The starting design was an antibody Fv modelled against an MPN domain-containing protein from Bacilli, and it rested mainly on its light chain. All structures described here were computed, and every gain or loss in binding was a prediction rather than a measurement.

Target sequence: MEKIYEIQRIKQIVQEVEERHKIRCPEDAAKVAAHFIDDDDREVFFVMCLNTKNEVVAVHRCHIGSLNSSIVHPREVFKAAILNNSASIIVAHQHPSGDVTPSKEDVEMTRRLAEAGRILGIEVLDHLVINYKAEYTSLKERGFFS

Starting design: VH: QVQLQQPGTDLVKPGASVKLSCKASGYTFTEFYMHWVKQRPGQGLEWIGNIDAGNDKINQNEKFKNKATLTVDKSSSTAYMHLSSLTSEDSAVYYCAIKGSGSGYWGQGTTLTVSS VL: DIVMTQSQKFMSTSVGDRVSVTCKASQNVQNSVAWYQQKPGQSPKALIYSGFMRLSGVPDRFTGSGSGTDFTLTISDVQSEDLTEYFCEQSYNTPYTFGGGTKLEIK

In silico complex, binder last:
């Protein structure tokens, strides 16, 4: 007998906050992402899902496994955004070194994600390379999206 | 830091051609589109097109398809725009730029004057 | 082509005031709008990207808002150096297009 899954319910962990974080600039987004980076120096990829008021309504920590800057696929990135009916996303990741300099692979991944977002109707507003100190490089501010 | 260097002025006669240059530094030239923008007083800003400096792919505003030809020289990190059959309507400031919607590194612009 | 319309070509304001520059797209452009400042004799300088995201080094008195077709650049506590020209631009579809510009003048 072969097995298949019937999806009956998808569970998300609810966090209660006094106010949702409103994003007005890359620094705001970097601080949100840095809050979810504990003391782990592994490469972590975050998806911040925004509503139409540009408030963060969900955060998805994509597991990367090994320290490899090129392994994140659009289907993993957009999963949380689709489930939360997000208007847009901001993505962020850290390099193992804590260096916020974008790699060539980061640029190529950003372009693929932007294309996927256009098809899905969920715009990728920016991609940040961050560290735990909330230092960052915005790939959009640096002109890497086009 | 990113810099885009353009000559300041060029004066040419009607019917001639000109090749405008944009020398890039401070970033990996082949990873970006280079955009060209025209600005005339009272006419605003017009996007002419862009060229992918890595693979030479061109997207061009149809309005400029028979006017402007975009090229790059990867070895010198320089983008070029060739304007042909010049008329007084081509008198403008021409900018090169690296664009995303959030970032714009713009050259200082070349003022082209087409006059007899 | 997507037409970006800035209906006010000139706006009068005073230092310390709050002013809003508007831009309307002829079709839905999501958040793919940037705002530029241009001083006489200079190239454009980007202020806002993705409709609302402020670039580094831009004062927080500049805010962008709107999505879809209606976009606003708001300047709170206007300073004398802000009395110059502002353009919107869409980068949703090629050809990319600019608004006609709005010049802020002292009253």
């Amino acid at each position: 007998m072969e097995k298949i899954y019937e999806i009956q319910r998808i569970k998300q962990i609810v966090q209660e906050v006094e106010e949702r974080h409103k994003i007005r600039c890359p620094e705001d987004a970097a601080k949100v992402a840095a809050h979810f980076i504990d003391d782990d120096d592994r490469e972590v990829f975050f998806v911040m899902c925004l509503n139409t008021k540009n408030e963060v309504v969900a955060v998805h920590r994509c597991h990367i496994g090994s320290l490899n800057s090129s392994i994140v696929h659009p289907r993993e990135v957009f999963k949380a955004a689709i489930l939360n009916n997000s208007a847009s996303i901001i993505v962020a990741h850290q390099h193992p070194s804590g260096d916020v300099t974008p790699s060539k692979e980061d640029v190529e991944m950003t372009r693929r994600l932007a294309e996927a977002g256009r098809i899905l109707g969920i715009e990728v507003l920016d991609h940040l390379v961050i560290n735990y100190k909330a230092e960052y490089t915005s790939l959009k501010e640096r002109g890497f999206f086009s | 830091q990113v810099q885009l260097q353009q000559p300041g002025t060029d004066l040419v006669k009607p019917g001639a051609s000109v090749k405008l240059s944009c020398k890039a530094s401070g970033y990996t030239f082949t990873e970006f589109y280079m955009h060209w923008v025209k600005q005339r007083p009272g006419q605003g800003l017009e996007w002419i097109g862009n060229i992918d400096a890595g693979n030479d792919k061109i997207n061009q505003n149809e309005k400029f398809k028979n006017k402007a030809t975009l090229t790059v020289d990867k070895s010198s990190s320089t983008a070029y725009m060739h304007l042909s059959s010049l008329t007084s309507e081509d008198s403008a400031v021409y900018y090169c730029a690296i664009k995303g919607s959030g970032s714009g590194y713009w050259g200082q612009g070349t003022t082209l004057t087409v006059s007899s | 082509d997507i037409v970006m319309t800035q209906s006010q070509k000139f706006m009068s304001t005073s230092v310390g005031d709050r002013v809003s520059v508007t831009c309307k797209a002829s079709q839905n452009v999501q958040n793919s709008v940037a705002w530029y400042q241009q001083k006489p004799g200079q190239s454009p300088k980007a202020l806002i990207y993705s409709g609302f995201m402020r670039l580094s080094g831009v004062p927080d008195r500049f805010t962008g808002s709107g999505s879809g077709t209606d976009f606003t650049l708001t300047i709170s506590d206007v300073q004398s150096e802000d009395l110059t020209e502002y353009f919107c631009e869409q980068s949703y579809n090629t050809p990319y297009t600019f608004g006609g510009g709005t010049k802020l003048e002292i009253k």

Binder residues are marked HC (heavy chain) or LC (light chain), and unmarked residues belong to the target. Numbering runs sequentially along each chain rather than following an antibody scheme.

In CDR-L2, LC F52 and LC M53 lay on a largely nonpolar patch that included I23, P26, I90 and L125, with the framework residue LC Y49 alongside. CDR-L1 hydrogen-bonded to E123, and CDR-L3 to R118. On the heavy chain, CDR-H1 met R111 and the target's C-terminal tail, G143 to S146, while CDR-H3 reached K140 and E141.

## Step 1: LC N31K

Computationally, the binder carrying LC N31K bound much less favorably than the running best, at this point the starting design. The CDR-L1 asparagine had packed against L125 and hydrogen-bonded through its backbone to E123. The variant could not be placed on the target with confidence, so its contacts were unknown. A lysine near a glutamate might seem attractive, but a long, charged side chain may have fitted poorly beside L125.

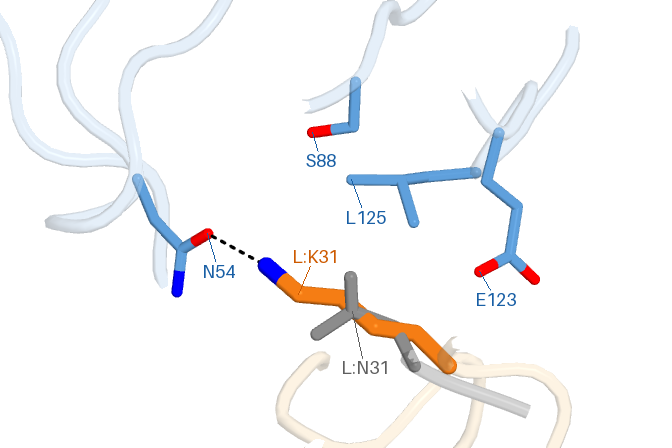
LC N31K among target N54, S88, E123 and L125, with the old side chain in gray, the new one in orange and the target's residues in blue. These views use one predicted model apiece and draw its polar contacts as dashes; some don't hold up in repeat predictions, and the text doesn't count them.

## Step 2: LC Q30K

On the matter of LC Q30K, predicted binding suffered severely. The glutamine, also in CDR-L1, had only grazed G121 and E123, yet the lysine variant yielded no reliable model of the complex. Such light contact did not explain so large a loss. At neither CDR-L1 position did a positive charge near E123 prove useful, and both asparagine and glutamine stayed.

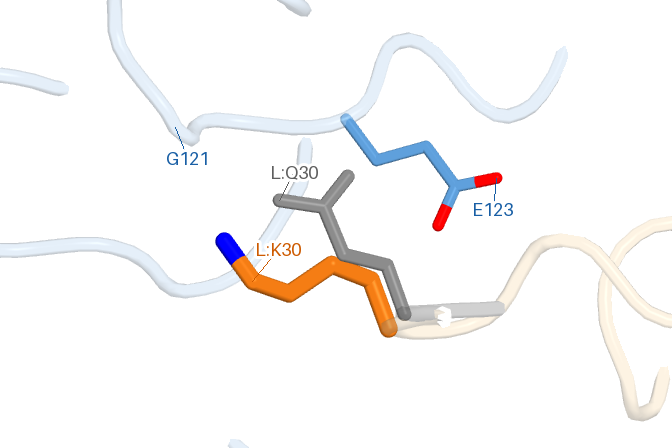
LC Q30K beside target G121 and E123.

## Step 3: LC Y96W

Computed binding of the target after LC Y96W deteriorated, and the change was dropped. The CDR-L3 tyrosine had made no lasting contact with the target, and the tryptophan variant's position was uncertain. This part of CDR-L3 commonly lies against the heavy chain, so the larger ring may have acted indirectly, though the contacts offered no evidence of that.

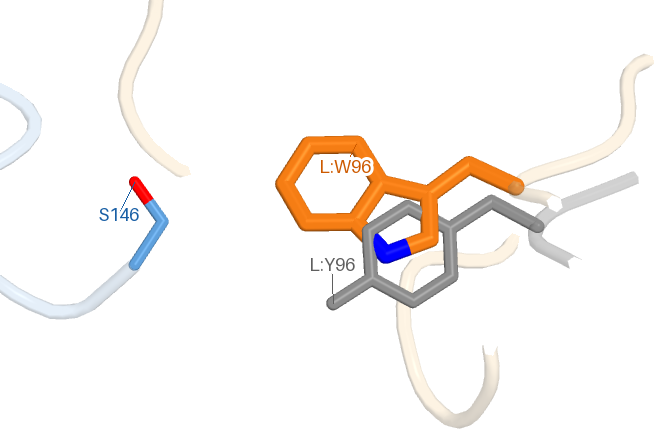
LC Y96W and target S146.

## Step 4: LC Y49L

With LC Y49L installed, the binder was predicted to be far inferior. The framework tyrosine had packed against P26, D126 and K140 and hydrogen-bonded to D126. No trustworthy arrangement emerged for the variant. Leucine is hydrophobic but has neither a flat ring nor a hydroxyl, and this mixed polar and nonpolar site probably needed what tyrosine supplied.

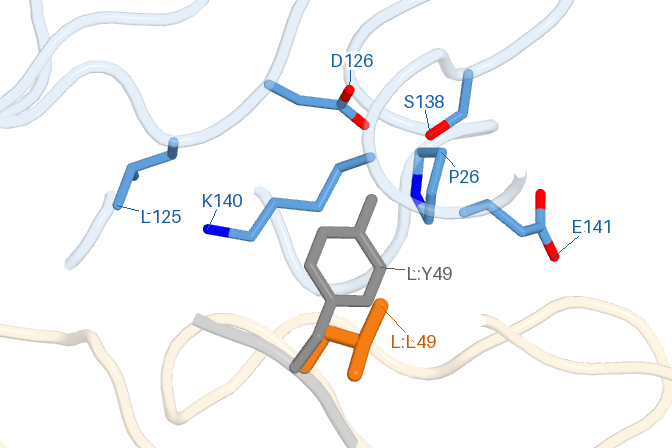
LC Y49L among target P26, L125, D126, S138, K140 and E141.

## Step 5: HC E31Y

Modelled engagement of the target by the HC E31Y variant intensified, and it became the running best. The CDR-H1 glutamate had offered only a backbone hydrogen bond to R111. Tyrosine kept that bond and also packed on K104, whose long aliphatic stem suits an aromatic ring.

Nearby, HC Y33 came to lie against R111, HC D52 formed a salt bridge with it, and HC H35 hydrogen-bonded to the backbone of S146. HC S103 lost its hold on E141. The benefit therefore seemed to combine new packing with a resettling of the heavy chain around R111.

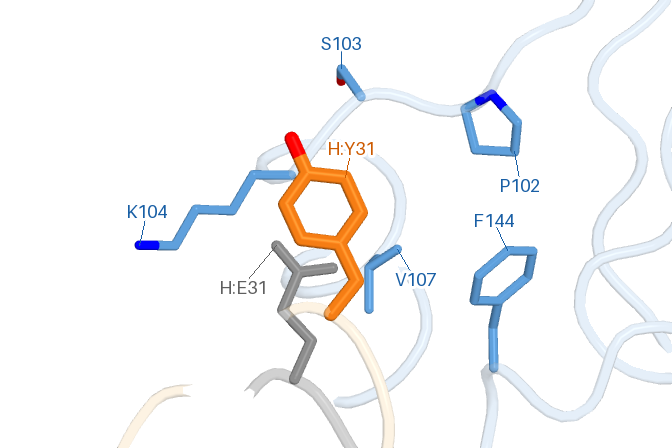
HC E31Y among target P102, S103, K104, V107 and F144.

## Step 6: HC D52N

Computationally, the binder carrying HC D52N bound unfavorably compared with the running best. The CDR-H2 aspartate had formed the salt bridge with R111, whereas asparagine scarcely reached the arginine. The bond from HC H35 to S146 also disappeared. Because the two side chains are almost the same size, the loss pointed to the negative charge as the useful feature, and the aspartate was retained.

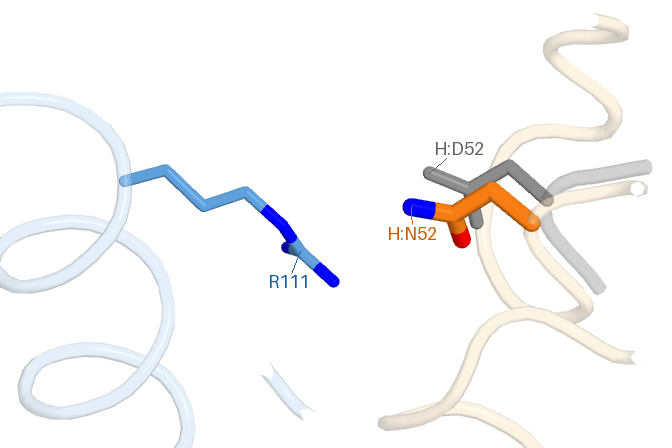
HC D52N facing target R111.

## Step 7: LC Y96W with HC Y31 present

On the matter of LC Y96W, now made in the design containing HC Y31, predicted binding was essentially unaffected. Tyrosine had brushed S146, and the larger tryptophan packed against it, but a hydrogen bond from HC Y105 to R142 was lost. The two effects may have offset each other, and the running best stood. The same change had been harmful in step 3, so its effect appeared to depend on the rest of the design.

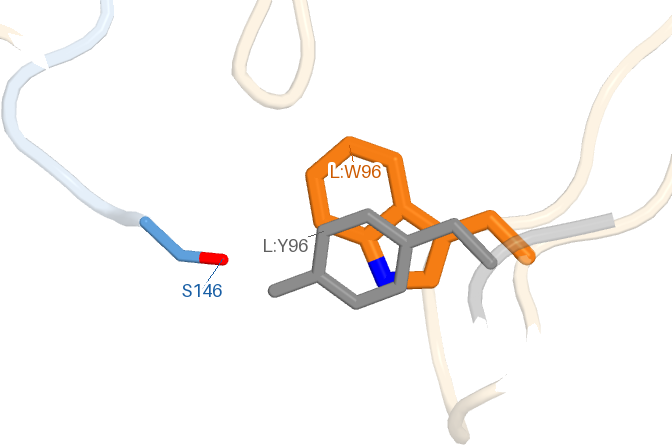
LC Y96W next to target S146.

## Step 8: LC R54W

Computed binding of the target after LC R54W deteriorated sharply. The CDR-L2 arginine had made a backbone-to-backbone hydrogen bond with R24, and the variant settled into no dependable orientation. In the starting design the two arginines had brought like charges close together, but removing the binder's charge in this way did not help. A backbone bond requires no particular side chain, so the bulky indole may instead have disturbed the shape of the loop.

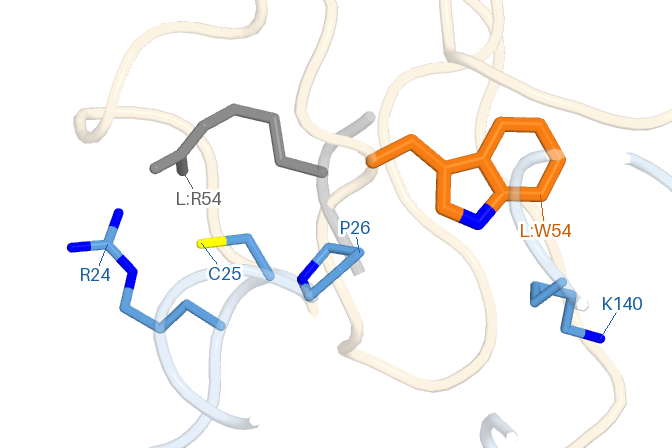
LC R54W near target R24, C25, P26 and K140.

## Step 9: HC Y31H

With HC Y31H installed, the binder was expected to be inferior to the running best. Histidine packed on F144 but gave up the tyrosine's contact with K104 and its backbone bond to R111. LC Y96 gained packing on S146, while HC H35 lost its bond to that residue. The smaller, more polar ring apparently could not stand in for tyrosine against the helix bearing K104.

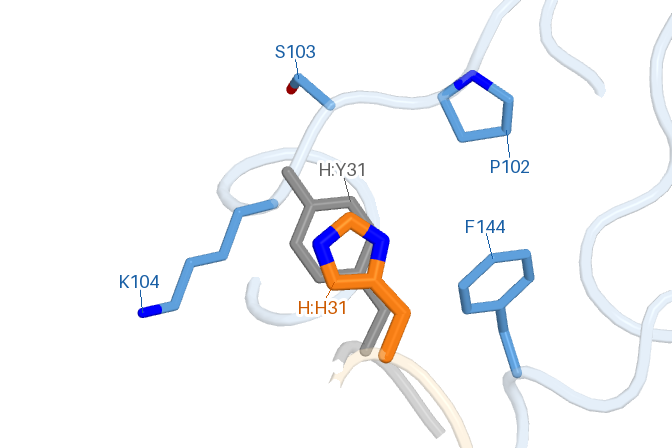
HC Y31H among target P102, S103, K104 and F144.

## Step 10: LC Y96R

Modelled engagement of the target by the LC Y96R variant waned. Arginine did form a hydrogen bond to the backbone of S146, which tyrosine had hardly touched. However, HC Y31 lost its backbone bond to R111, and LC Y49 lost packing on E141. The new bond seemed to come at the expense of the fit elsewhere, and tyrosine stayed.

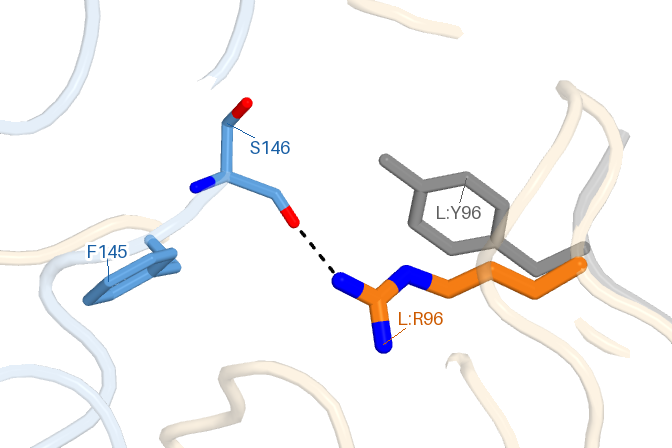
LC Y96R beside target F145 and S146.

## Step 11: HC F32L

Computationally, the binder carrying HC F32L bound far more favorably than the running best and replaced it. This CDR-H1 position packed on G143 and F144 both before and after the change. Elsewhere, LC Q30 gained packing on E123 and LC Y96 on S146, while HC Y105 lost its bond to R142 and LC Y92 its packing on R118.

These exchanges did not by themselves account for so large a gain. One reading was that a smaller side chain let the loop sit more comfortably against the tail, where G143 leaves the target's backbone exposed.

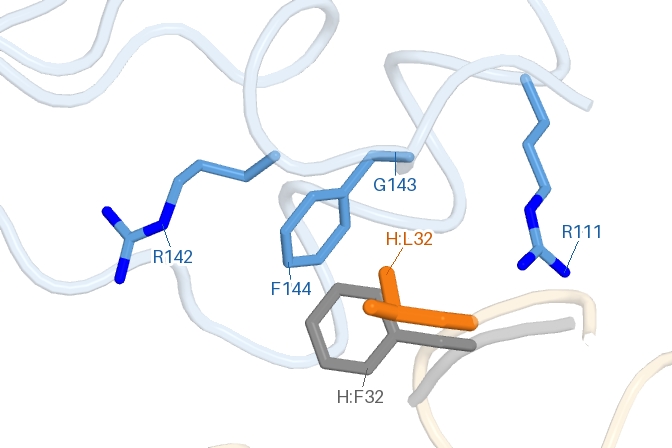
HC F32L among target R111, R142, G143 and F144.

## Step 12: HC L32D

On the matter of HC L32D, predicted binding suffered heavily, and leucine was kept. Leucine had covered G143 and F144, whereas the aspartate variant gave no convincing complex. Although R111 and R142 were in the vicinity, a carboxylate pressed against glycine and phenylalanine would probably shed water without finding a partner. Small size alone was evidently not enough.

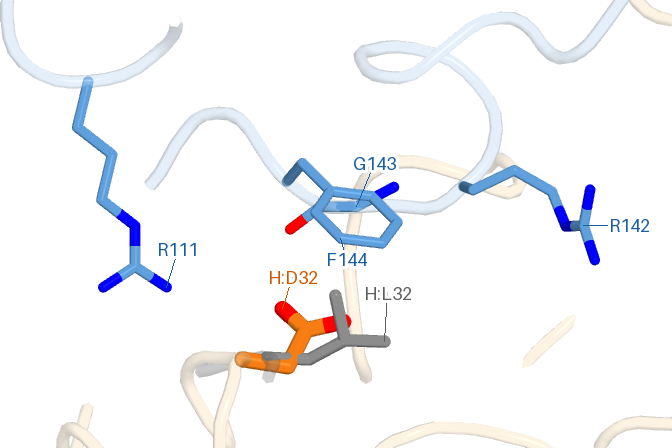
HC L32D, with the variant superposed on the earlier design's pose, among target R111, R142, G143 and F144.

## Step 13: LC Y49W

Computed binding of the target after LC Y49W deteriorated. In the running best, tyrosine packed on P26, D126, K140 and E141 and hydrogen-bonded to D126 and S138. Tryptophan retained only the packing on K140. The disturbance spread, as LC Q30 lost its packing on E123, LC S32 a backbone bond to E123, and LC S50 its bond to the backbone of L125. Taken with the leucine result, this suggested that the site depended on tyrosine's dimensions and hydroxyl together.

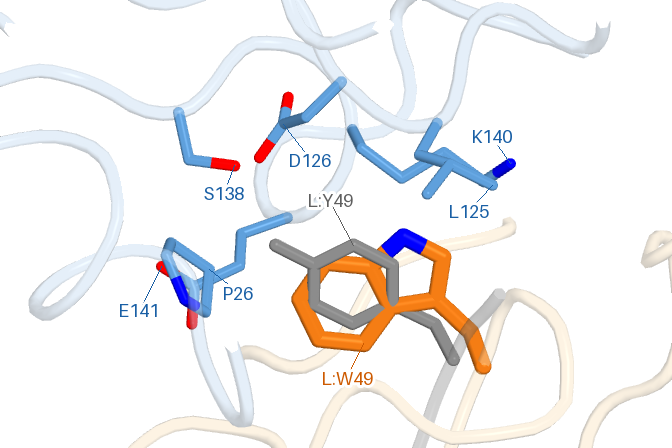
LC Y49W among target P26, L125, D126, S138, K140 and E141.

## Step 14: HC L32T

With HC L32T installed, the binder was predicted to be superior, and it became the running best. Threonine packed on G143 and F144, as leucine had. LC Q30 lost its packing on E123, and LC R54 moved close to the like-charged R24, neither of which explained an improvement. Across phenylalanine, leucine, aspartate and threonine, the position appeared to prefer a compact, uncharged side chain that still offered some nonpolar surface.

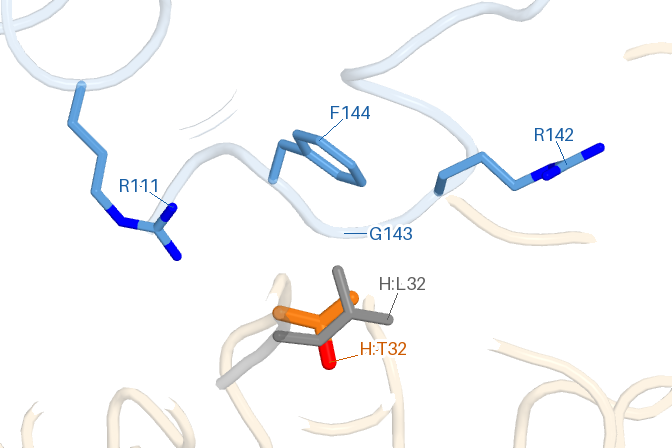
HC L32T among target R111, R142, G143 and F144.

## Step 15: HC Y31V

Modelled engagement of the target by the HC Y31V variant waned, and the change was not kept. By this stage the tyrosine packed on S103, K104, V107 and F144, hydrogen-bonded to the backbone of K104, and maintained its own backbone bond to R111. Valine made only glancing contact with F144, and renewed packing of LC Y92 on R118 did not compensate. Like histidine, valine was probably too short to span the site.

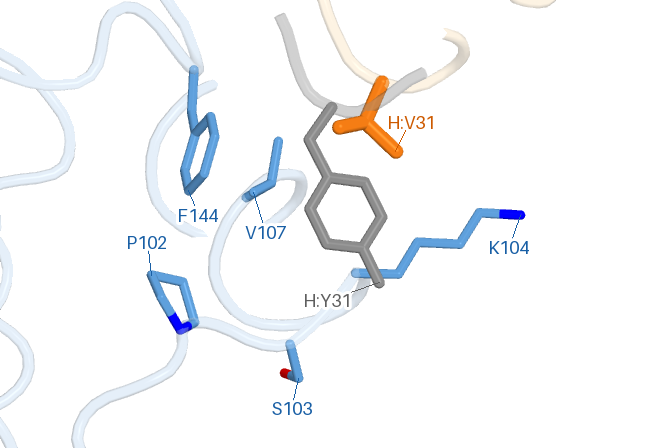
HC Y31V among target P102, S103, K104, V107 and F144.

## The resulting design

The best design overall came from step 14. It differed from the start by HC E31Y and HC F32T, the latter reached by way of leucine, and its light chain was unchanged. Its interface was modelled with confidence, and it was predicted to bind far better than the starting design.

Final design: VH: QVQLQQPGTDLVKPGASVKLSCKASGYTFTYTYMHWVKQRPGQGLEWIGNIDAGNDKINQNEKFKNKATLTVDKSSSTAYMHLSSLTSEDSAVYYCAIKGSGSGYWGQGTTLTVSS VL: DIVMTQSQKFMSTSVGDRVSVTCKASQNVQNSVAWYQQKPGQSPKALIYSGFMRLSGVPDRFTGSGSGTDFTLTISDVQSEDLTEYFCEQSYNTPYTFGGGTKLEIK

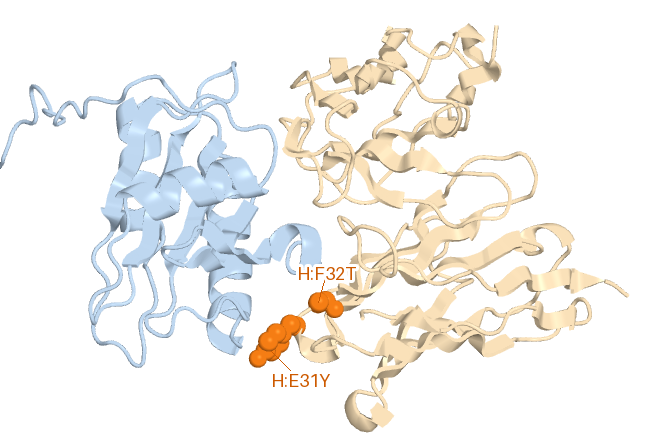
The whole final complex, with the target in pale blue, the binder in pale orange and the side chains that differ from the start as orange spheres.

## What the predictions favored

On the heavy chain, the predictions favored tyrosine at HC 31, long enough to lie along K104 and V107 and hydrogen-bond to the target's backbone. Beside it, HC 32 did best with a small, uncharged side chain against G143 and F144, threonine ahead of leucine and leucine ahead of phenylalanine. R111 called for a negative charge at HC 52. HC Y33, which was never varied, covered R111 and the tail.

On the light chain, the predictions favored tyrosine at LC 49, with its ring against P26 and K140 and its hydroxyl available to D126 and S138. They also favored the original neutral amides at LC 30 and LC 31 near E123, arginine at LC 54, and tyrosine at LC 96, where tryptophan was at best equivalent. LC F52 and LC M53 provided the nonpolar contact around I23, although no alternatives were tested there.

The changes to avoid, on these predictions, were lysine at LC 30 or LC 31, leucine or tryptophan at LC 49, tryptophan at LC 54, arginine at LC 96, shorter side chains at HC 31, aspartate at HC 32, and loss of the charge at HC 52.